User: The target is the transcriptional regulator with XRE-family HTH domain from Microbacterium, and the binder is a nanobody.

Target sequence: MTTESENYGERFNAEVAADLRAARSRQRKSFPEIADTTGIPRNTLLRYFNGQRDIPMPAFGRIARALNLPVGETLDAIAQRLEQD

Starting nanobody, numbered sequentially along the chain: QVQLQESGGGLVMTGGSLRLSCAVSGRTSDVAAVAWFRQAPGKEREFVSGMNFILNKTYSADSVKDRFTISRDKTKNTVYLQMNSLKPEDTAVYYCAASDEIGLSKFRSPEKYNYWGQGTQVTVSS

Structure prediction before any mutation:
Amino acid sequence: MTTESENYGERFNAEVAADLRAARSRQRKSFPEIADTTGIPRNTLLRYFNGQRDIPMPAFGRIARALNLPVGETLDAIAQRLEQD
Amino acid sequence: QVQLQESGGGLVMTGGSLRLSCAVSGRTSDVAAVAWFRQAPGKEREFVSGMNFILNKTYSADSVKDRFTISRDKTKNTVYLQMNSLKPEDTAVYYCAASDEIGLSKFRSPEKYNYWGQGTQVTVSS
């Protein structure tokens, strides 16, 4: 690839959102529970979980801890998936 | 909570080289990307080159991609911009900027970057 596409961040966000949705399903946590745990407003969480917004690193860390999702391994796995694309 | 300090600017002849440094301090674990922007007198701030730390990927504006190289020394929390084959049109104040967004979907846009340095002047003379 000759240039990094601006859609790469959107693809990354979609993969992050998919992993967050899977983790929430496994943990059986409601959005109000996650909002209480993380301090992130419910509407903002919904945008993150639907891949509609870039996620700040501190917010991702708080959400991942709330869902028992390993931060580094999750990001590395997503990066690998996008490289294989 | 994240501070950026540029250094390495100065006066150089056409065809010369400079290396800019951006020292990143504070909550450095929050930084997902660093980029260089520049602003010439009377012009808008424009993207030069950037690095996404999550994806370990670099990107550069077409006008500089064959001449400028961005790199990082993780042990020093410092990002460098190696500028070769400098031209008078490269004259500008160069700014280091950082973002905490892990996807950074609009990485060329200055509004996506939360933290900014004070800038360092680069002047390329004929």

Everything said here about effects rests on computed structures and on how their binding interfaces score, not on laboratory measurement. The first candidate carries two mutations in the nanobody's CDR3, Glu101Tyr and Phe107Ile. What do the old residues touch, and what happens?

Reply: In the baseline, the binder's Glu101 lies against the target's Asp54, an uncomfortable pairing of two negative charges. Phe107 rests on the target's Ser5 and Glu6. The candidate comes out far behind in the prediction, and neither new side chain is placed with confidence. Removing the like charge evidently isn't enough to carry this pair. Because the mutations came together, the fault can't be assigned to either one.

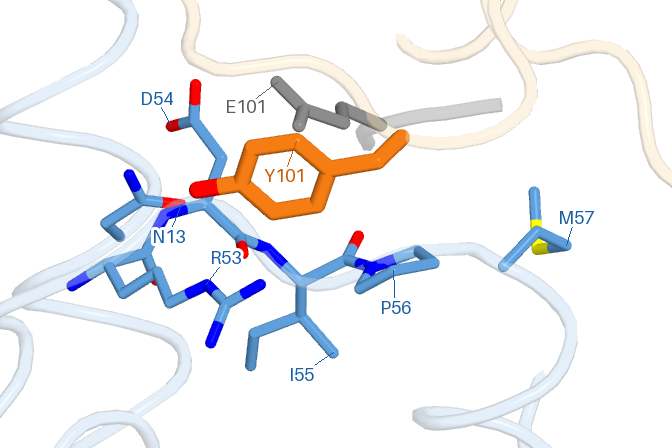
Glu101Tyr laid onto the earlier design's pose, with the old side chain gray, the new one orange and target residues including Asp54, Ile55 and Pro56 blue. Throughout, dashed lines are the polar contacts of just the one model drawn; some don't hold up in repeat predictions, and the text doesn't count them.

User: So the starting design is still the baseline. Next are Lys57Val in CDR2 and Ile102Trp in CDR3. What do those positions do beforehand?

Reply: Lys57 lies along the target's Tyr8 and forms a salt bridge with its Glu83. Ile102 sits among the target's Phe12, Ile55, Met57 and Phe60, and its backbone hydrogen-bonds to the backbone of Ile55. The predicted effect is strongly negative, with no dependable placement for Val57 or Trp102. Valine can't replace lysine's charge, and tryptophan may be too bulky for a spot that isoleucine fills, but the pair doesn't show which matters more.

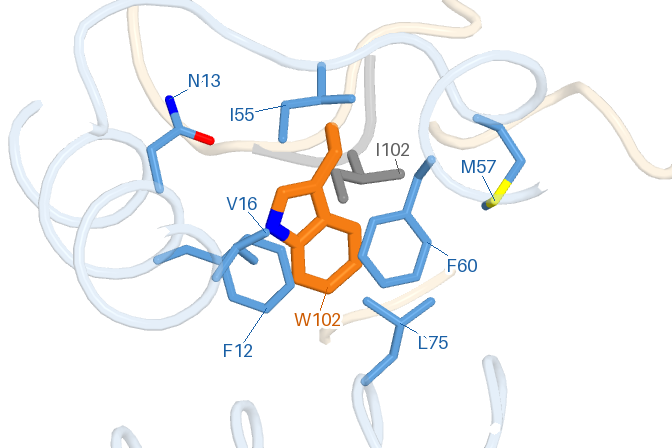
Ile102Trp laid onto the earlier design's pose, near the target's Phe12, Ile55, Met57 and Phe60.

User: What about Lys57Leu on its own? That keeps a long side chain but drops the charge.

Reply: The contacts at stake are the same: the target's Tyr8 and the salt bridge to Glu83. This candidate also falls far behind the baseline in the prediction, and Leu57 has no reliable position. Here the mutation stands alone, so the loss belongs to position 57. The likely reason is that leucine can't offer the positive charge that answers Glu83.

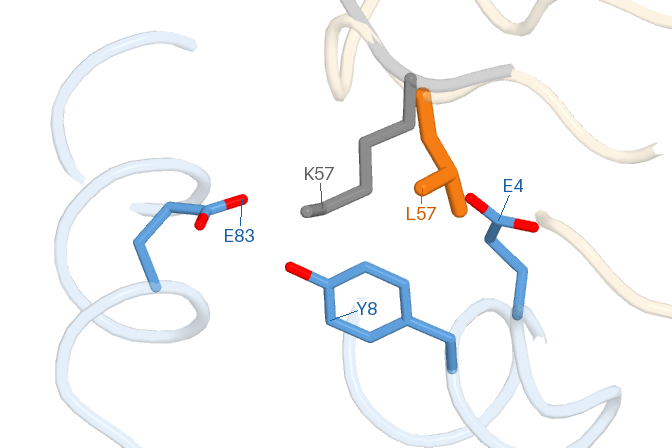
Lys57Leu laid onto the earlier design's pose, near the target's Tyr8 and Glu83.

User: Now two small changes together: Ala33Ser in CDR1 and Ser105Thr in CDR3. Does either position touch the target?

Reply: Ala33 has no steady contact with it. Ser105 does: it hydrogen-bonds to the target's Asp54, both through its backbone and through a further hydrogen bond. The candidate comes out ahead in the prediction, so Ser33 and Thr105 are both carried into the new baseline. Thr105 keeps those bonds and now also lies against the target's Gly9 and Asp54, while Ser33 still touches nothing steadily. Elsewhere, the salt bridge from the binder's Arg108 to the target's Glu6 disappears. Threonine's extra methyl group may account for the added contact, though the pair leaves the credit unsettled.

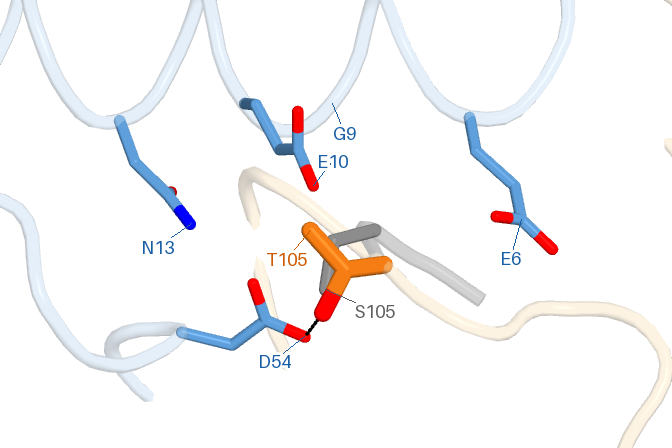
Ser105Thr, near the target's Gly9, Glu10 and Asp54.

User: With those two in place, consider Gly103Tyr in CDR3.

Reply: Gly103 has only light contact with the target's Phe12, Asn13 and Asp54. The predicted effect is strongly negative, and Tyr103 can't be placed with confidence. A likely explanation is size: glycine has no side chain, and tyrosine brings a large one to a closely approached spot.

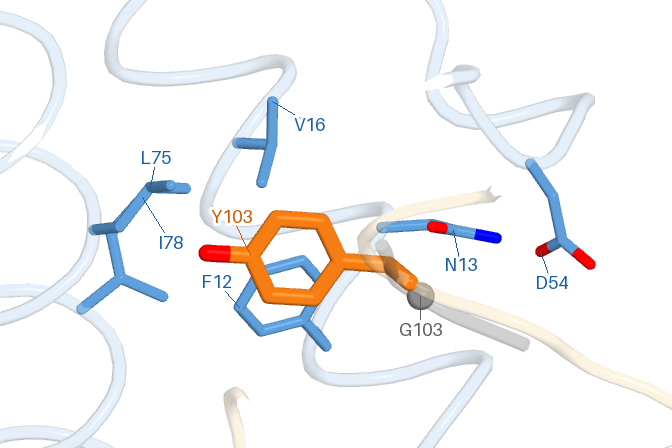
Gly103Tyr laid onto the earlier design's pose, near the target's Phe12, Asn13 and Asp54.

User: Then a subtler pair: Leu55Ile in CDR2 and Leu104Val in CDR3.

Reply: Leu55 nestles against the target's Tyr8 and Phe12, while Leu104 comes only lightly near Gly9 and Asp54. Despite the conservative chemistry, the candidate comes out far behind, and the new residues have no trustworthy contacts. All four side chains are greasy, so polarity doesn't explain the drop. Shape might, but the pair doesn't reveal which position is responsible.

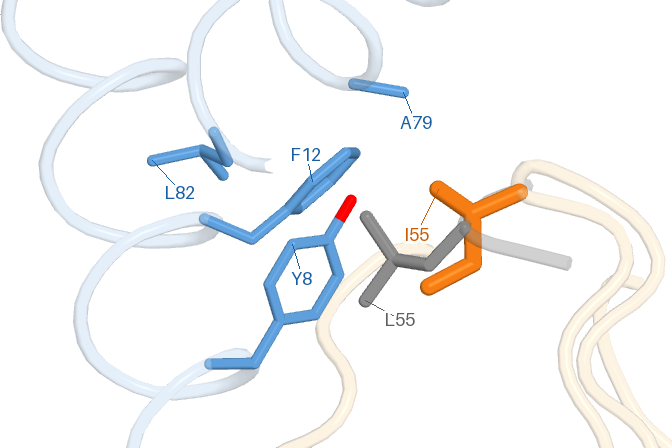
Leu55Ile, near the target's Tyr8, Phe12, Ala79 and Leu82.

User: What if the mutation is away from the target, such as Asn52Ser in CDR2?

Reply: Asn52 makes no steady contact with the target, and neither does Ser52. Even so, the candidate comes out behind in the prediction, by a plain margin rather than a large one. The one listed change is at a distance: the binder's Thr105 no longer lies against the target's Asp54. How a change at position 52 would cause that isn't clear from the contacts.

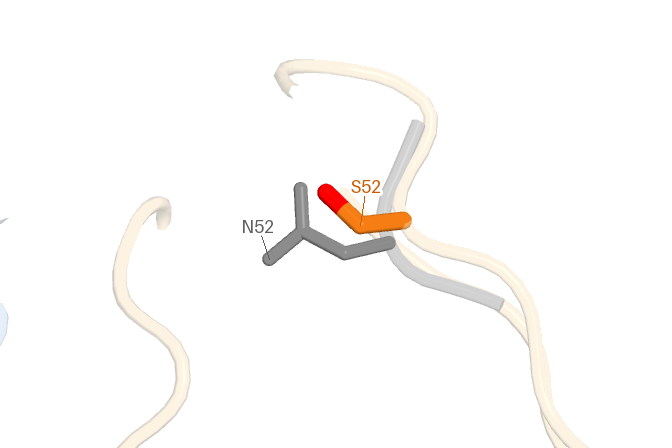
Asn52Ser, with no target residue close enough to be drawn.

User: The next candidate returns to CDR3 with Asp100Gly and Phe107Lys.

Reply: Asp100 lies against the target's Pro56 and Pro58, and its backbone hydrogen-bonds to the backbone of Met57. Phe107 now touches only the target's Ser5. The predicted effect is strongly negative, with neither replacement confidently positioned. Glycine gives up the side chain that covers the two prolines, which may contribute, but the change from phenylalanine to charged lysine is tangled up with it.

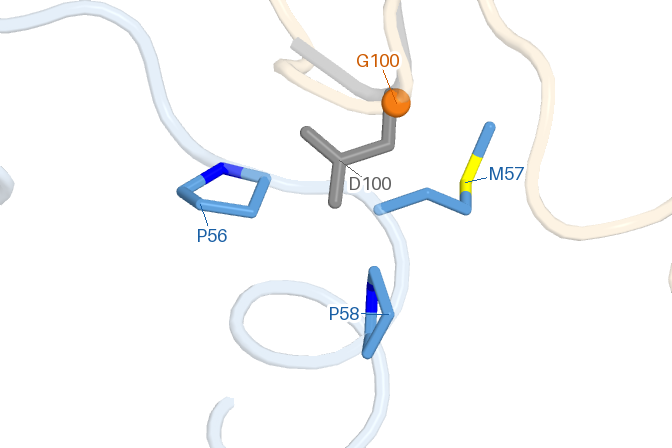
Asp100Gly laid onto the earlier design's pose, near the target's Pro56, Met57 and Pro58.

User: And Gly103Pro? Proline is much smaller than tyrosine.

Reply: Gly103 is still the light-touching residue near the target's Phe12, Asn13 and Asp54. Gly103Pro lands far behind the baseline too, again without a reliable placement. Proline is smaller than tyrosine, but it still adds a side chain and also stiffens the backbone, either of which could be unwelcome here.

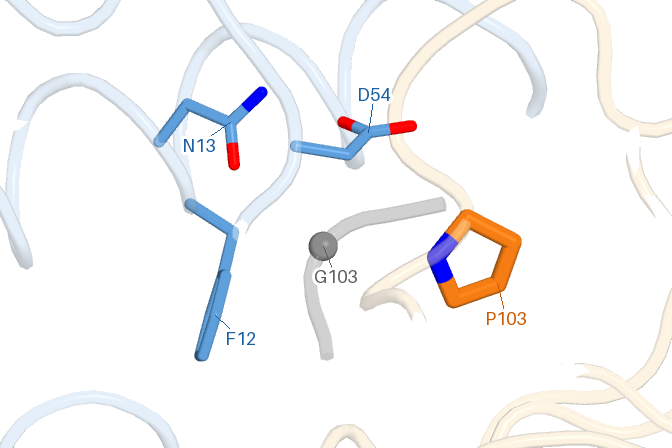
Gly103Pro laid onto the earlier design's pose, near the target's Phe12, Asn13 and Asp54.

User: Position 100 comes up again, this time as Asp100Thr, together with Leu104Val.

Reply: Asp100 covers the target's Pro56 and Pro58 and has its backbone bond to Met57; Leu104 is only lightly near Gly9 and Asp54. The candidate comes out far behind in the prediction, and no confident contacts remain for either new residue. Leu104Val has now appeared in two losing pairs, which makes it a suspect but doesn't convict it, since it hasn't been tried alone.

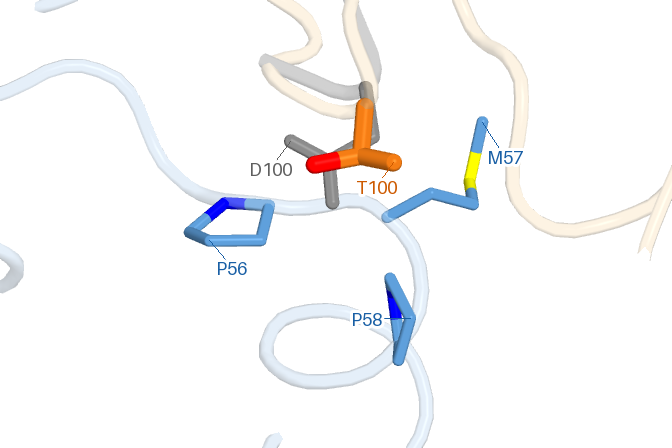
Asp100Thr, near the target's Pro56, Met57 and Pro58.

User: Now Glu101Leu alone. What is Glu101 doing in the current baseline?

Reply: It lies against the target's Asp54 and Pro56, with its negative charge still close to that of Asp54. The candidate comes out far ahead in the prediction, so Leu101 joins Ser33 and Thr105 in the new baseline. Leu101 touches the same two target residues. The likely gain is that leucine keeps the contact while removing the clash of like charges.

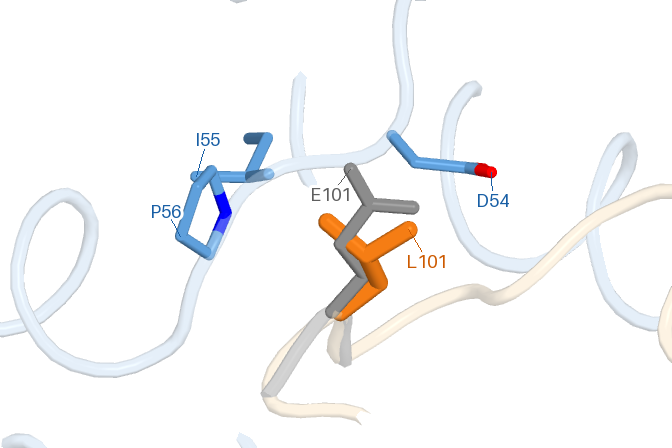
Glu101Leu, near the target's Asp54, Ile55 and Pro56.

User: From that baseline, take Ile54Thr in CDR2 with Lys112Ile in CDR3.

Reply: Ile54 sits against the target's Phe12, Met57 and Leu75, a greasy patch, and Lys112 forms a salt bridge with Asp54. The predicted effect is strongly negative, and both new residues lack a dependable position. Each swap runs against its surroundings: threonine is more polar than isoleucine, and isoleucine can't pair with an acid. Either could be to blame, or both.

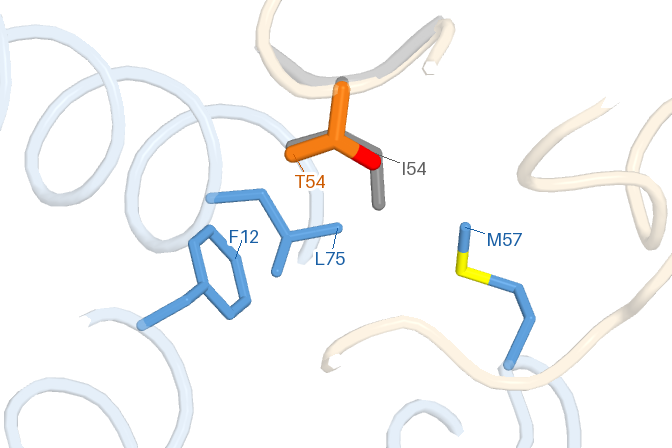
Ile54Thr laid onto the earlier design's pose, near the target's Phe12, Met57 and Leu75.

User: Gly103Ala is the smallest step away from glycine. Is it tolerated?

Reply: Gly103 has light contact with the target's Gly9, Phe12, Asn13 and Asp54. Gly103Ala still comes out far behind in the prediction. Unlike the earlier replacements, Ala103 does have predicted contacts, pressing on Phe12 and Asn13, so more contact isn't a benefit in itself. Even one methyl group may be too much at this position.

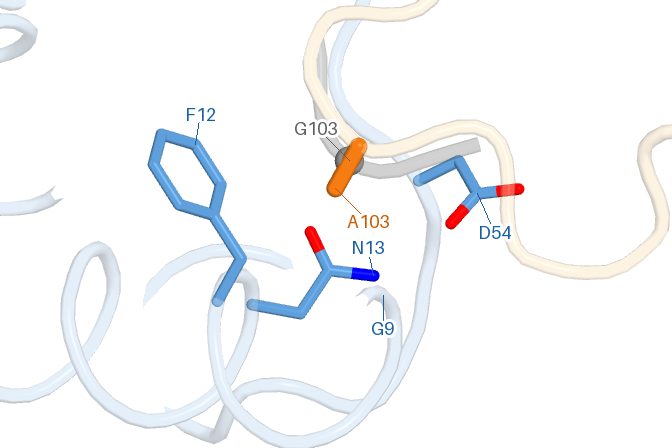
Gly103Ala, near the target's Gly9, Phe12, Asn13 and Asp54.

User: What about two larger hydrophobic side chains side by side, Asp100Met and Leu101Phe?

Reply: Asp100 has its place on the target's Pro56 and Pro58 plus the backbone bond to Met57, and Leu101 touches Asp54 and Pro56. The candidate comes out level with the baseline, which therefore stays as it was. Met100 keeps all of Asp100's contacts, and Phe101 adds Ile55 to Leu101's. The binder's Gly103 also gains a backbone hydrogen bond to Asn13, and Phe107 reaches Glu6. Those additions bring no predicted advantage, and opposing effects within the pair could be hidden.

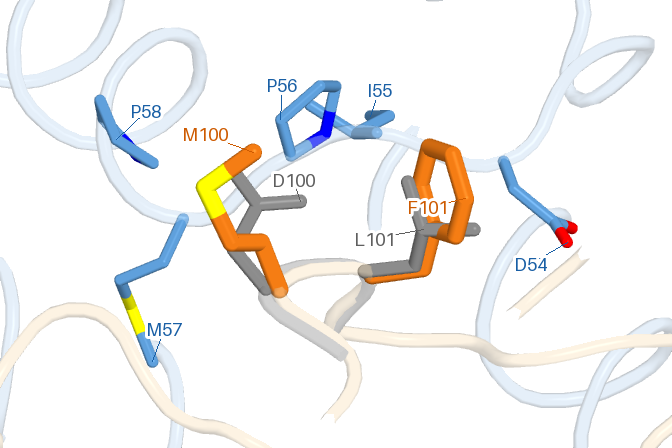
Asp100Met and Leu101Phe, near the target's Asp54, Ile55, Pro56, Met57 and Pro58.

User: And if position 101 loses its side chain altogether, with Leu101Gly?

Reply: Leu101 starts out against the target's Asp54 and Pro56. The predicted effect is strongly negative. Gly101 only grazes Asp54, Ile55 and Pro56, and Thr105 loses both its hydrogen bonds and its packing with Asp54. New backbone hydrogen bonds from the binder's Ile102 and Gly103 to Asp54, and a contact from Leu104 to Tyr8, don't make up for it. The missing hydrophobic side chain is the likely cause.

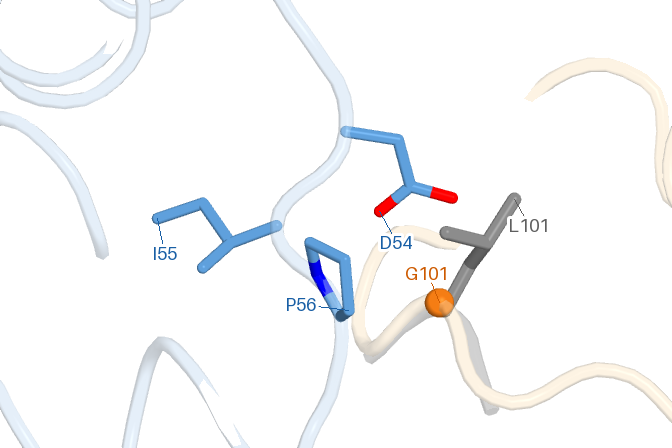
Leu101Gly, near the target's Asp54, Ile55 and Pro56.

User: Next, Leu55Pro in CDR2, on its own.

Reply: In this baseline Leu55 rests on the target's Phe12 and Ala79. Leu55Pro comes out far behind in the prediction, with no confident placement for Pro55. Proline is hydrophobic too, so greasiness alone doesn't satisfy this position; its rigid ring may be the problem.

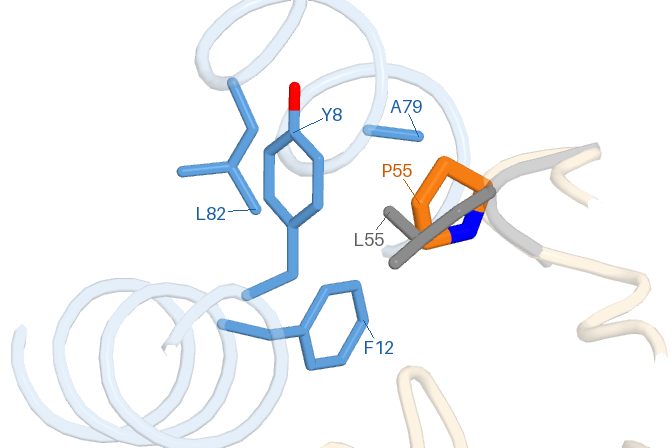
Leu55Pro laid onto the earlier design's pose, near the target's Tyr8, Phe12, Ala79 and Leu82.

User: Which design stands at the end, and how does it compare with the start?

Reply: The best is the baseline with Ala33Ser, Ser105Thr and Glu101Leu, which comes out far ahead of the starting design in the prediction.

Final nanobody: QVQLQESGGGLVMTGGSLRLSCAVSGRTSDVASVAWFRQAPGKEREFVSGMNFILNKTYSADSVKDRFTISRDKTKNTVYLQMNSLKPEDTAVYYCAASDLIGLTKFRSPEKYNYWGQGTQVTVSS

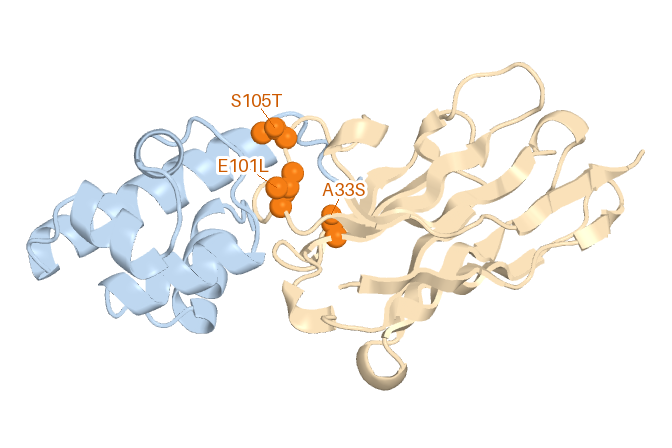
The whole final complex, with the target pale blue, the binder pale orange and the changed side chains at positions 33, 101 and 105 as orange spheres.

User: What does this target want from a binder, then?

Reply: The predictions favor a hydrophobic core: the binder's Ile54, Leu55 and Ile102 against the target's Phe12, Ile55, Met57, Phe60, Leu75 and Ala79. Leu55Pro fails alone; the evidence at 54 and 102 comes only from pairs. Beside that core, position 101 favors a hydrophobic side chain over Asp54 and Pro56. Leucine does far better than glutamate or glycine, and phenylalanine holds level alongside Asp100Met.

Around the target's acidic residues, the predictions favor positive charge and hydrogen bonding. Lys57 looks important, since leucine fails there alone, although its salt bridge to Glu83 is no longer listed in the final design. Lys112 pairs with Asp54, and Arg108 with Glu6. Thr105 bonds to Asp54, though its advantage over serine was never separated from Ala33Ser.

The things to avoid are a negative charge facing Asp54 and any side chain at position 103, where tyrosine, proline and alanine all fall far behind glycine. Position 100 is less clear: methionine is tolerated in its pair, while glycine and threonine appear only in losing ones. Even Asn52, which doesn't touch the target, is predicted to be better left alone.